Walking through a computed minibinder design run, one round at a time

The target is a nucleotidyltransferase domain-containing protein from Bacteroidota, and the binder is a 69-residue minibinder.

Target sequence: MKEVDPYFQNGLEDLIQLCQELAIEELYFFGSAIDGRFKPGQSDLDVLVKTALSDISHIVPLSVGLRKIYGTPVDVFHSAWPLHPELAAYLLHNKVKVYPPKVKLAETTAPAVE

Starting binder, the first current lead: GPSSSSASEAANEAILARERAKMEKLKKEAMKKIEAAGGKSPEEIERIRREMEEIIERQMKKQKEFARQ

Co-folded model of the target and the binder:
């Protein structure tokens, strides 16, 4: 079963704010961050993102920000960039969406109910 | 036990080289826009360039690991 390693829970609010500021559409973790094998100080954070703008300059602040939030090296991939077929196949079934979060009270409570 | 399949390794290396070339082009285009926009110190521009290079190097290293799967 794939789930985000507990190491990353303590920065989740900062990650959400960073994604909002950078207009990230979706952000996923993959690799050791989701398969029970994450080792602080040894493992990297592997991330797949989807944004309207795939320019690498727009990804720089994300990479820097995640590294500051979690204190770990970060590998950032964009869904629009070319991916080796083996990685693309892996990502079909081996990623966890971290942004947008499943429960976002500000958006779900505003409309009609409550 | 991996066999010494040089055809498979050559195909993977060709894919990775093409992907790297596309990423290097994206970096070059982004740097042109940043330099044309102005308003950043030479130190800040160089920091951004280094961050893009790190992104590309890390991406290529990770993809190579998956290509070996």
């Amino acid at each position: 079963m794939k789930e985000v390693d507990p190491y990353f829970q303590n920065g989740l609010e900062d990650l959400i704010q960073l994604c909002q500021e950078l207009a990230i559409e979706e952000l996923y973790f993959f690799g050791s961050a989701i398969d029970g094998r994450f080792k602080p100080g040894q493992s990297d954070l592997d991330v797949l993102v989807k944004t309207a703008l795939s320019d690498i300059s727009h990804i720089v602040p994300l990479s820097v920000g995640l590294r500051k939030i979690y204190g770990t090296p970060v590998d950032v991939f964009h869904s629009a960039w070319p991916l080796h077929p083996e990685l693309a196949a892996y990502l079909l079934h081996n990623k966890v969406k971290v942004y947008p979060p499943k429960v976002k009270l500000a958006e779900t409570t505003a409309p009609a109910v409550e | 036990g991996p066999s010494s399949s040089s055809a498979s390794e050559a195909a993977n290396e060709a894919i990775l080289a093409r992907e790297r070339a596309k990423m290097e082009k994206l970096k070059k285009e982004a740097m042109k826009k940043i330099e044309a926009a102005g308003g950043k110190s030479p130190e800040e521009i160089e920091r951004i360039r280094r961050e893009m290079e790190e992104i590309i190097e890390r991406q290529m290293k990770k993809q190579k690991e998956f290509a070996r799967q």

Every structure here is a computer model, and every statement about binding is a prediction drawn from how the modeled interface scores, not a measurement.

The first round makes two changes in the binder's second helix, R58W and Q63V. In the current lead, R58 forms salt bridges with the target's D44 and D75 and hydrogen-bonds to the backbone of V74. Q63 packs against F77, L83, H84 and L87 and hydrogen-bonds to the backbone of H84. Introducing R58W and Q63V into the binder is predicted to lower its affinity for the target by a large margin, so the lead stays. The model finds no placement it trusts for this variant. A likely reason is that neither new side chain can pair with the acids D44 and D75 as arginine does.

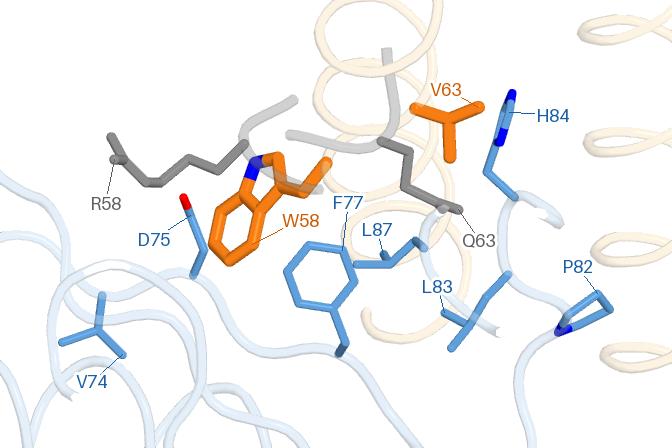
Close-up of R58W and Q63V near the target's D75, F77, H84 and L87, with the old side chains in gray, the new ones in orange and the target in blue. Here and below, any dashes link polar atoms that lie close in one sampled model; the text goes by what most predictions agree on, which may be fewer bonds.

The next round returns to the lead and changes N12H in the first helix and F66V near the end of the second. N12 hydrogen-bonds to the target's H84, while F66 packs on L87 and Y90. With N12H and F66V in place, binding to the target is predicted to be far weaker than for the current lead, which is kept. H12 holds no lasting contact, and V66 rests on E86 and L87 but no longer on Y90. Valine is smaller than phenylalanine and not aromatic, which probably leaves Y90 poorly covered.

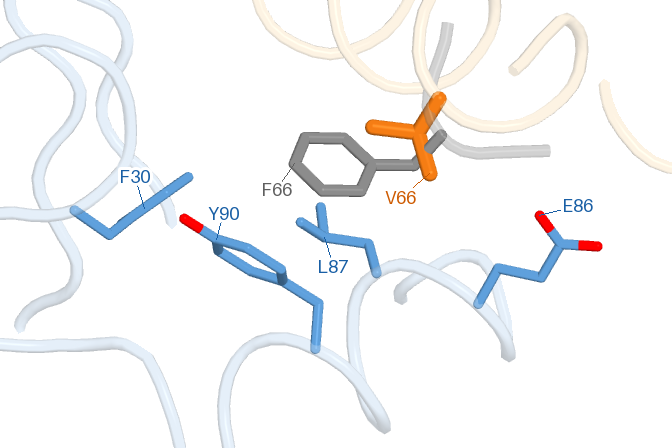
Close-up of F66V beside the target's L87 and Y90.

Now M52Y and K62N, both in the second helix. M52 sits among the target's I56, S57 and V60; K62 packs on D46 and F77 and forms salt bridges with D46 and D75. Following M52Y and K62N, this binder is predicted to bind the target much less tightly, and the lead is unchanged. The modeled pose is too uncertain to read contacts from. Asparagine carries no charge, so losing lysine's attraction to the two acids may contribute, though the round cannot separate the two changes.

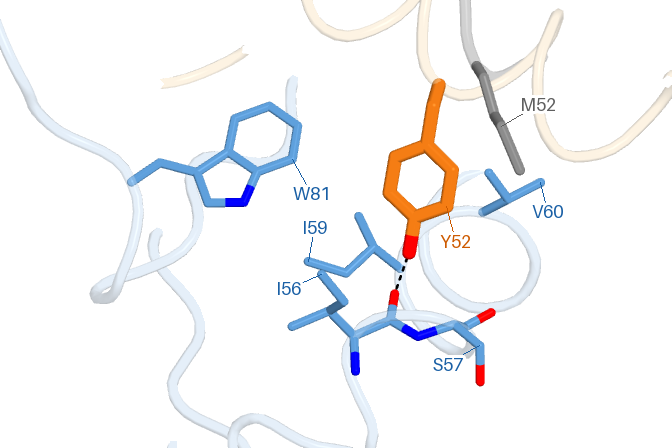
Close-up of M52Y near the target's I56, S57 and V60.

Positions 58 and 63 come up again, this time as R58N and Q63M. The residues being replaced are the same arginine, paired with D44 and D75, and the same glutamine, reaching the H84 backbone. The R58N, Q63M variant of the binder is predicted to lose a great deal of affinity, so the lead carries on. Once more the model cannot settle the complex. Asparagine is polar but uncharged, which fits the idea that the acids want a positive partner.

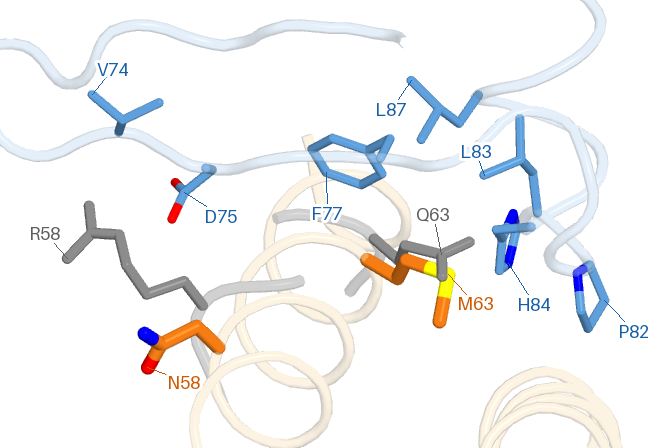
Close-up of R58N and Q63M near the target's V74, D75, F77 and H84.

This round makes four changes: I34Y, I48V, R58L and Q63L. I34, at the end of the first helix, only grazes the target's S57, and I48, early in the second, only grazes V60. R58 and Q63 have the contacts already described. Introducing these four changes into the binder is predicted to lower its affinity for the target sharply, and the lead stays. No reliable pose emerges. Leucine at 58 cannot form a salt bridge, a plausible part of the loss, but four changes together leave the blame unassigned.

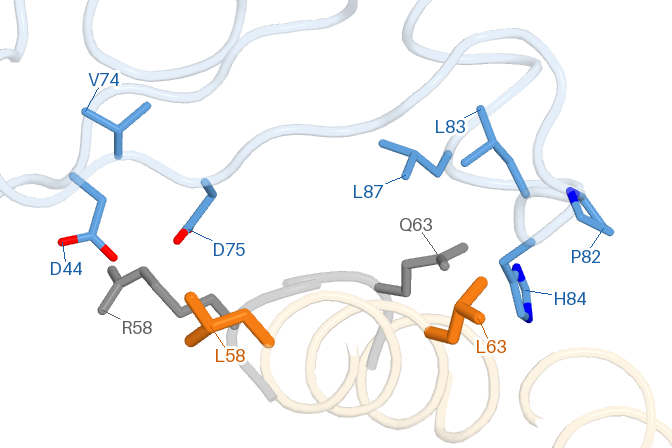
Close-up of R58L and Q63L near the target's D44, D75, L83 and H84.

Next come K22Q and L26R in the first helix. K22 packs on the target's P82, and L26 makes only slight contact with I56 and W81. With K22Q and L26R in place, binding to the target is predicted to be stronger than for the current lead, so this design becomes the new lead. Q22 still packs on P82. R26 now packs on W81 and hydrogen-bonds to S54, including its backbone. Arginine's long, polar side chain probably finds partners that leucine could not, although the two changes were made together.

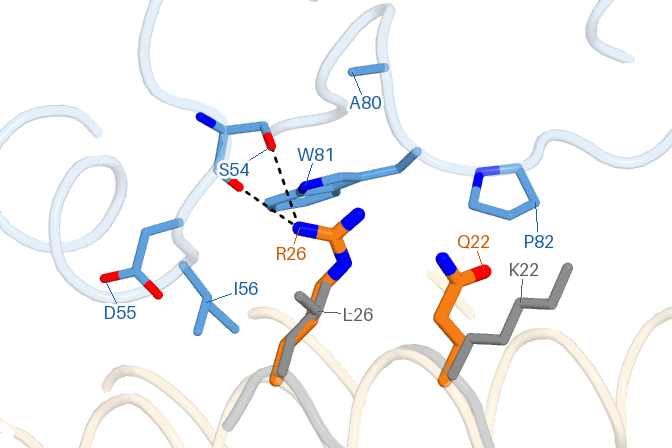
Close-up of K22Q and L26R near the target's S54, W81 and P82.

From the new lead, this round tries K27R and R58Q. K27 lightly touches the target's I56, and R58 still pairs with D44 and D75. Following K27R and R58Q, this binder is predicted to bind the target much less tightly, and the lead is kept. R27 behaves like the lysine before it. Q58 is left with only faint contact with V74 and D75, and elsewhere R26 loses its hydrogen bonds to S54. Glutamine is polar but neutral, so the lost charge pairing is the likelier source of trouble.

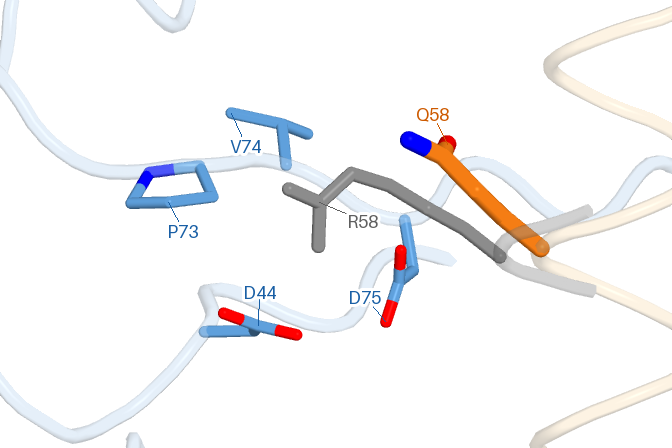
Close-up of R58Q near the target's D44, V74 and D75.

Four changes follow: E19P, K33I, E51R and F66Y. E19 packs on the target's P82, L83 and H84 and hydrogen-bonds to the H84 backbone. K33 forms a salt bridge with D55, E51 forms one with R67 while packing on V60 and V64, and F66 packs on L87 and Y90. The variant with these four changes is predicted to lose much of its affinity, and the lead stands. P19 keeps only P82, I33 touches nothing steadily, and R51 keeps only V60. Y66 holds L87 and Y90 and adds F30. Putting arginine opposite R67 sets two positive charges near each other, one probable cost among several.

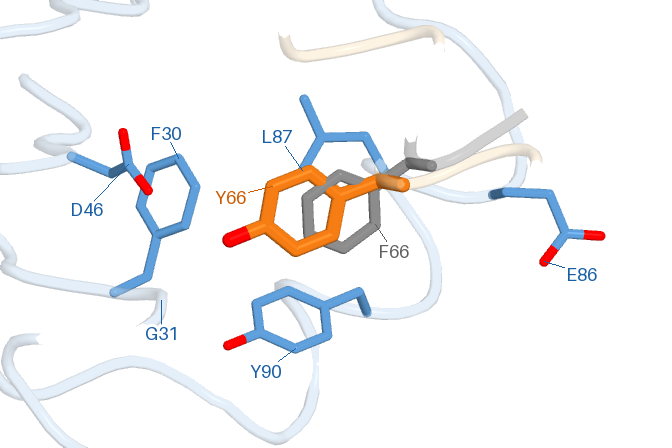
Close-up of F66Y near the target's F30, L87 and Y90.

Two of those positions return as E51Y and F66D. The lead's E51 pairs with the target's R67, and its F66 covers L87 and Y90. Introducing E51Y and F66D into the binder is predicted to lower its affinity for the target greatly, leaving the lead in place. The model gives no dependable pose. An acid at 66 would put a charge where an aromatic ring had packed, which probably suits that patch badly.

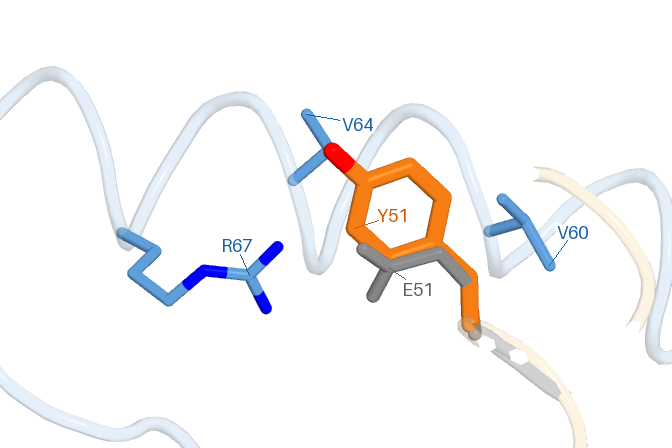
Close-up of E51Y, laid onto the earlier design's pose, near the target's V60, V64 and R67.

The second helix and the tail after it now take I55L, F66M, A67N and Q69R. I55 is packed among the target's I56, I59, V60, S63 and W81; A67 touches H84; Q69 has no steady contact; F66 is as before. With these changes in place, binding to the target is predicted to be far weaker than for the current lead, which remains. The contacts cannot be read with confidence. Leucine and methionine are both apolar, so greasiness alone may not satisfy these positions, but the round does not show which change matters most.

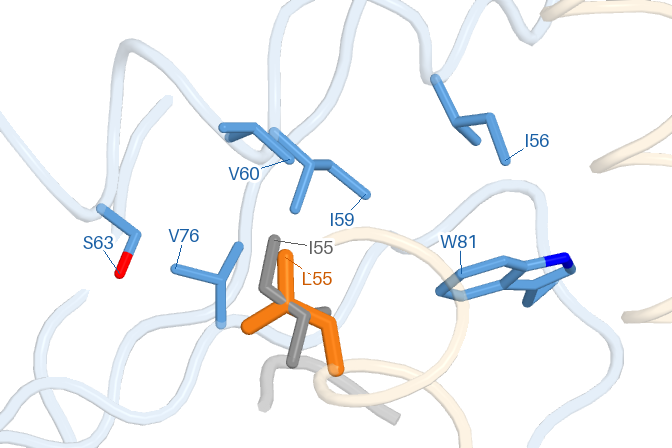
Close-up of I55L among the target's I56, I59, V60, S63 and W81.

The next pair is A7F, in the loop before the first helix, and Q59N, in the second helix. A7 touches nothing on the target, while Q59 packs on F77 and W81 and hydrogen-bonds to the V76 backbone. Following A7F and Q59N, this binder is predicted to bind the target more tightly, and it becomes the new lead. F7 now packs on H84, P85 and E86. N59 keeps its hydrogen bond and F77 but lets go of W81. The gain plausibly comes from the broad aromatic ring covering surface that alanine left bare.

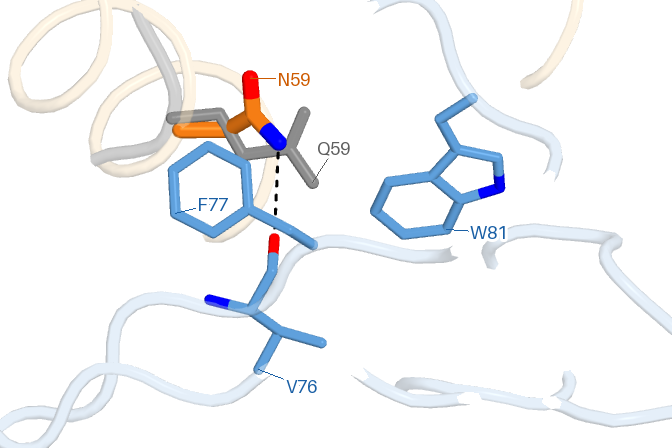
Close-up of Q59N near the target's V76, F77 and W81.

This round changes S3K, in the leading loop, and K28A, in the first helix. Neither S3 nor K28 has a steady contact with the target. The S3K, K28A variant of the binder is predicted to keep its affinity, about level with the current lead, which is not replaced. K3 and A28 touch nothing either, so a flat result is unsurprising.

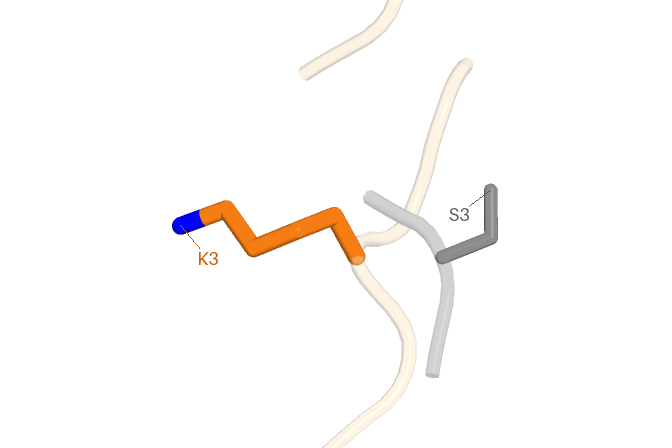
Close-up of S3K, with no target residue close enough to be drawn.

Four changes come together here: A11E, I15M, E19I and Q63N. A11 has no contact, and I15 packs on the target's H84 and P85. E19 lies on P82, L83 and H84 with a hydrogen bond to the H84 backbone. Q63 packs on F77 and L87 and hydrogen-bonds to the backbones of P82 and H84. Introducing these changes into the binder is predicted to raise its affinity for the target, and the design becomes the new lead. E11 still touches nothing, and M15 keeps both its neighbors. I19 loses the hydrogen bond but keeps all its packing, while N63 holds the H84 backbone. Apolar isoleucine may suit P82 and L83 better than a charged acid, though no single change can claim the gain.

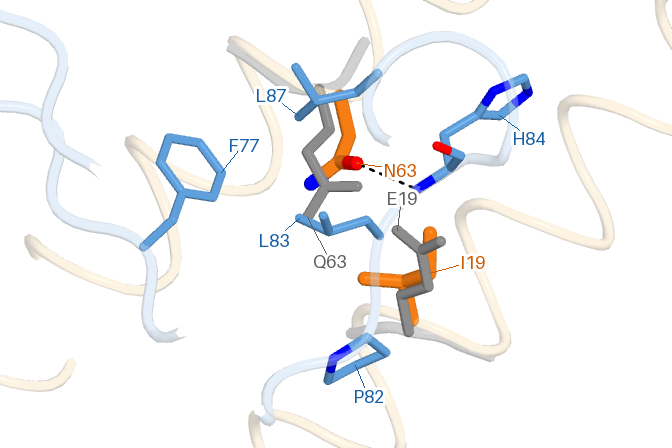
Close-up of E19I and Q63N near the target's P82, L83 and H84.

The following round makes F7Y, K33E, R47A and E53Q. F7 packs on the target's H84 and P85, K33 forms a salt bridge with D55, and R47 and E53 contact nothing. With these four changes in place, binding to the target is predicted to be about the same as for the current lead, which stays. Y7 keeps the contacts of F7, and A47 and Q53 remain idle. E33 now sits near D55 with the same negative charge, which should be unfavorable; the contacts do not show why the prediction holds level.

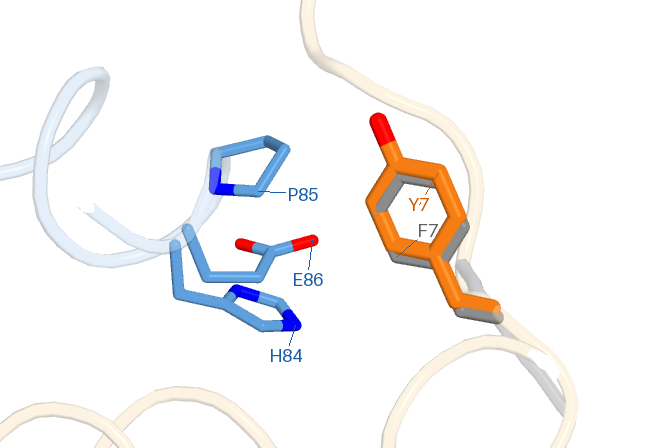
Close-up of F7Y near the target's H84 and P85.

Now M23Y in the first helix is paired with R58L in the second. M23 packs on the target's I56, W81 and P82, and R58 pairs with D44 and D75. Following M23Y and R58L, this binder is predicted to bind the target less tightly, so the lead is kept. Y23 stays on W81 and P82 and gains a hydrogen bond to the P82 backbone, but loses I56. L58 merely packs on D75. Losing arginine's charge beside two acids is again the likelier cost.

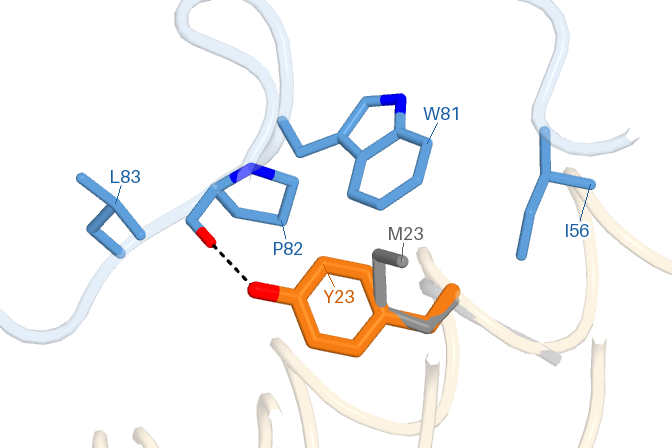
Close-up of M23Y near the target's I56, W81 and P82.

I55M and N63G are next, both in the second helix. I55 fills the space among the target's I56, I59, V60, S63 and W81, and N63 packs on H84 and hydrogen-bonds to its backbone. The I55M, N63G variant of the binder is predicted to lose affinity heavily, and the lead remains. The model cannot place it convincingly. Glycine has no side chain to make the hydrogen bond that asparagine made, a likely part of the loss.

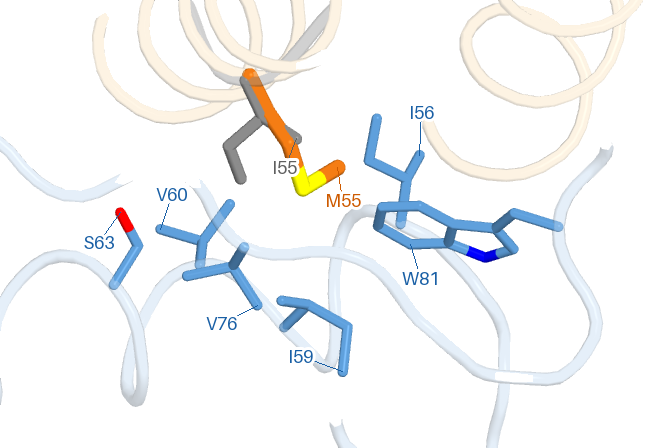
Close-up of I55M, laid onto the earlier design's pose, near the target's I56, I59, V60, S63 and W81.

This round tries R26I and I34L in the first helix. R26 packs on the target's I56 and W81 and hydrogen-bonds to the A80 backbone, while I34 packs on S57. Introducing R26I and I34L into the binder is predicted to leave its affinity for the target about where it was, so the lead is not replaced. I26 keeps only I56, L34 has no steady contact, and the K33 salt bridge with D55 disappears too. The contacts do not explain why so many losses cost so little.

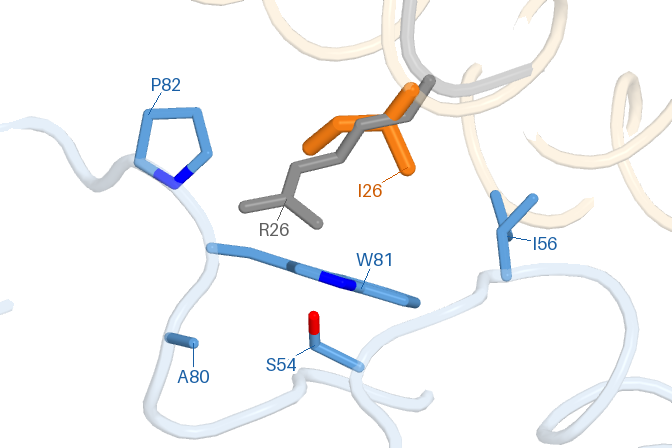
Close-up of R26I near the target's I56, A80 and W81.

Then come N63L and F66V. N63 packs on the target's H84 and hydrogen-bonds to its backbone; F66 packs on E86, L87 and Y90. With N63L and F66V in place, binding to the target is predicted to be far weaker than for the current lead, which is retained. L63 turns to F77 and L87, and V66 loses Y90. Leucine's side chain cannot hydrogen-bond to the H84 backbone, and that probably hurts alongside the smaller side chain at 66.

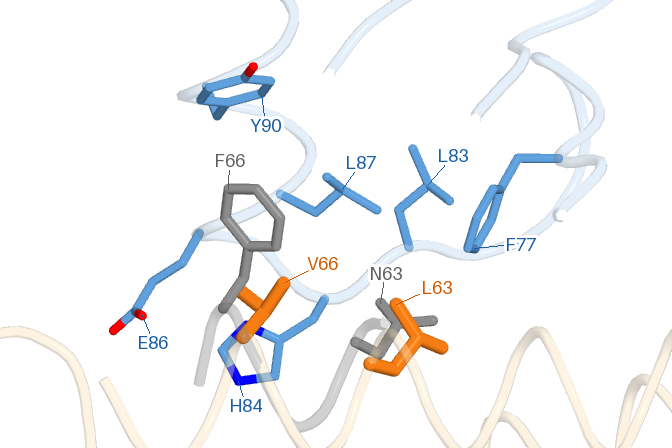
Close-up of N63L and F66V near the target's F77, H84, L87 and Y90.

The best design overall is therefore the one that took on A11E, I15M, E19I and Q63N. It also carries K22Q, L26R, A7F and Q59N from earlier rounds, and its predicted binding is far stronger than the starting design's.

Final binder: GPSSSSFSEAENEAMLARIRAQMEKRKKEAMKKIEAAGGKSPEEIERIRREMEEIIERNMKKNKEFARQ

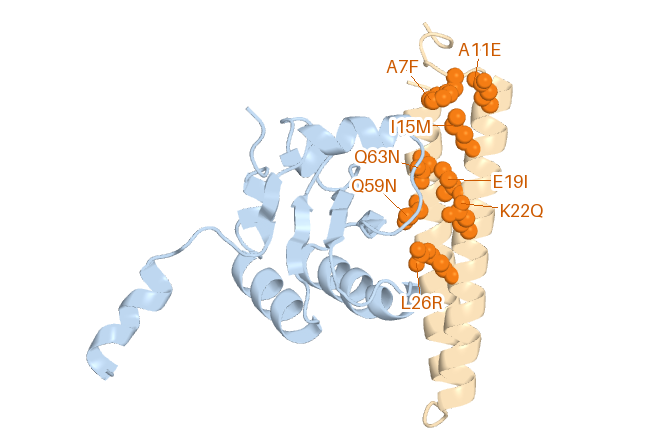
The whole final complex, with the target in pale blue, the binder in pale orange, and the side chains that differ from the start shown as orange spheres.

What does this target want from a binder? The predictions favor a positive side chain at 58, facing D44 and D75: tryptophan, asparagine, leucine and glutamine all came with losses, though always beside other changes. K62 serves the same acidic area, but its one replacement was also paired. At 51, glutamate suits R67, and neither arginine nor tyrosine did well in its combination.

Apolar packing matters too. Isoleucine at 55 sits among I56, I59, V60, S63 and W81, and the variants with leucine or methionine there fell far behind. Phenylalanine at 66 covers L87 and Y90; valine, tyrosine, aspartate and methionine all appeared in much weaker designs, again never alone. An aromatic residue at 7, phenylalanine or tyrosine, appears to suit H84 and P85, and isoleucine at 19 is at home on P82, L83 and H84.

At 63, the predictions favor a side chain that can hydrogen-bond to the H84 backbone, as glutamine and asparagine do. Valine, methionine, leucine and glycine appeared only in losing combinations. Positions 26, 33 and 34 look more forgiving, since some changes there left the prediction level despite lost contacts. The clearest things to avoid are removing the charge at 58, replacing the ring at 66 and giving up the polar side chain at 63, with the caution that most of these lessons come from changes made together.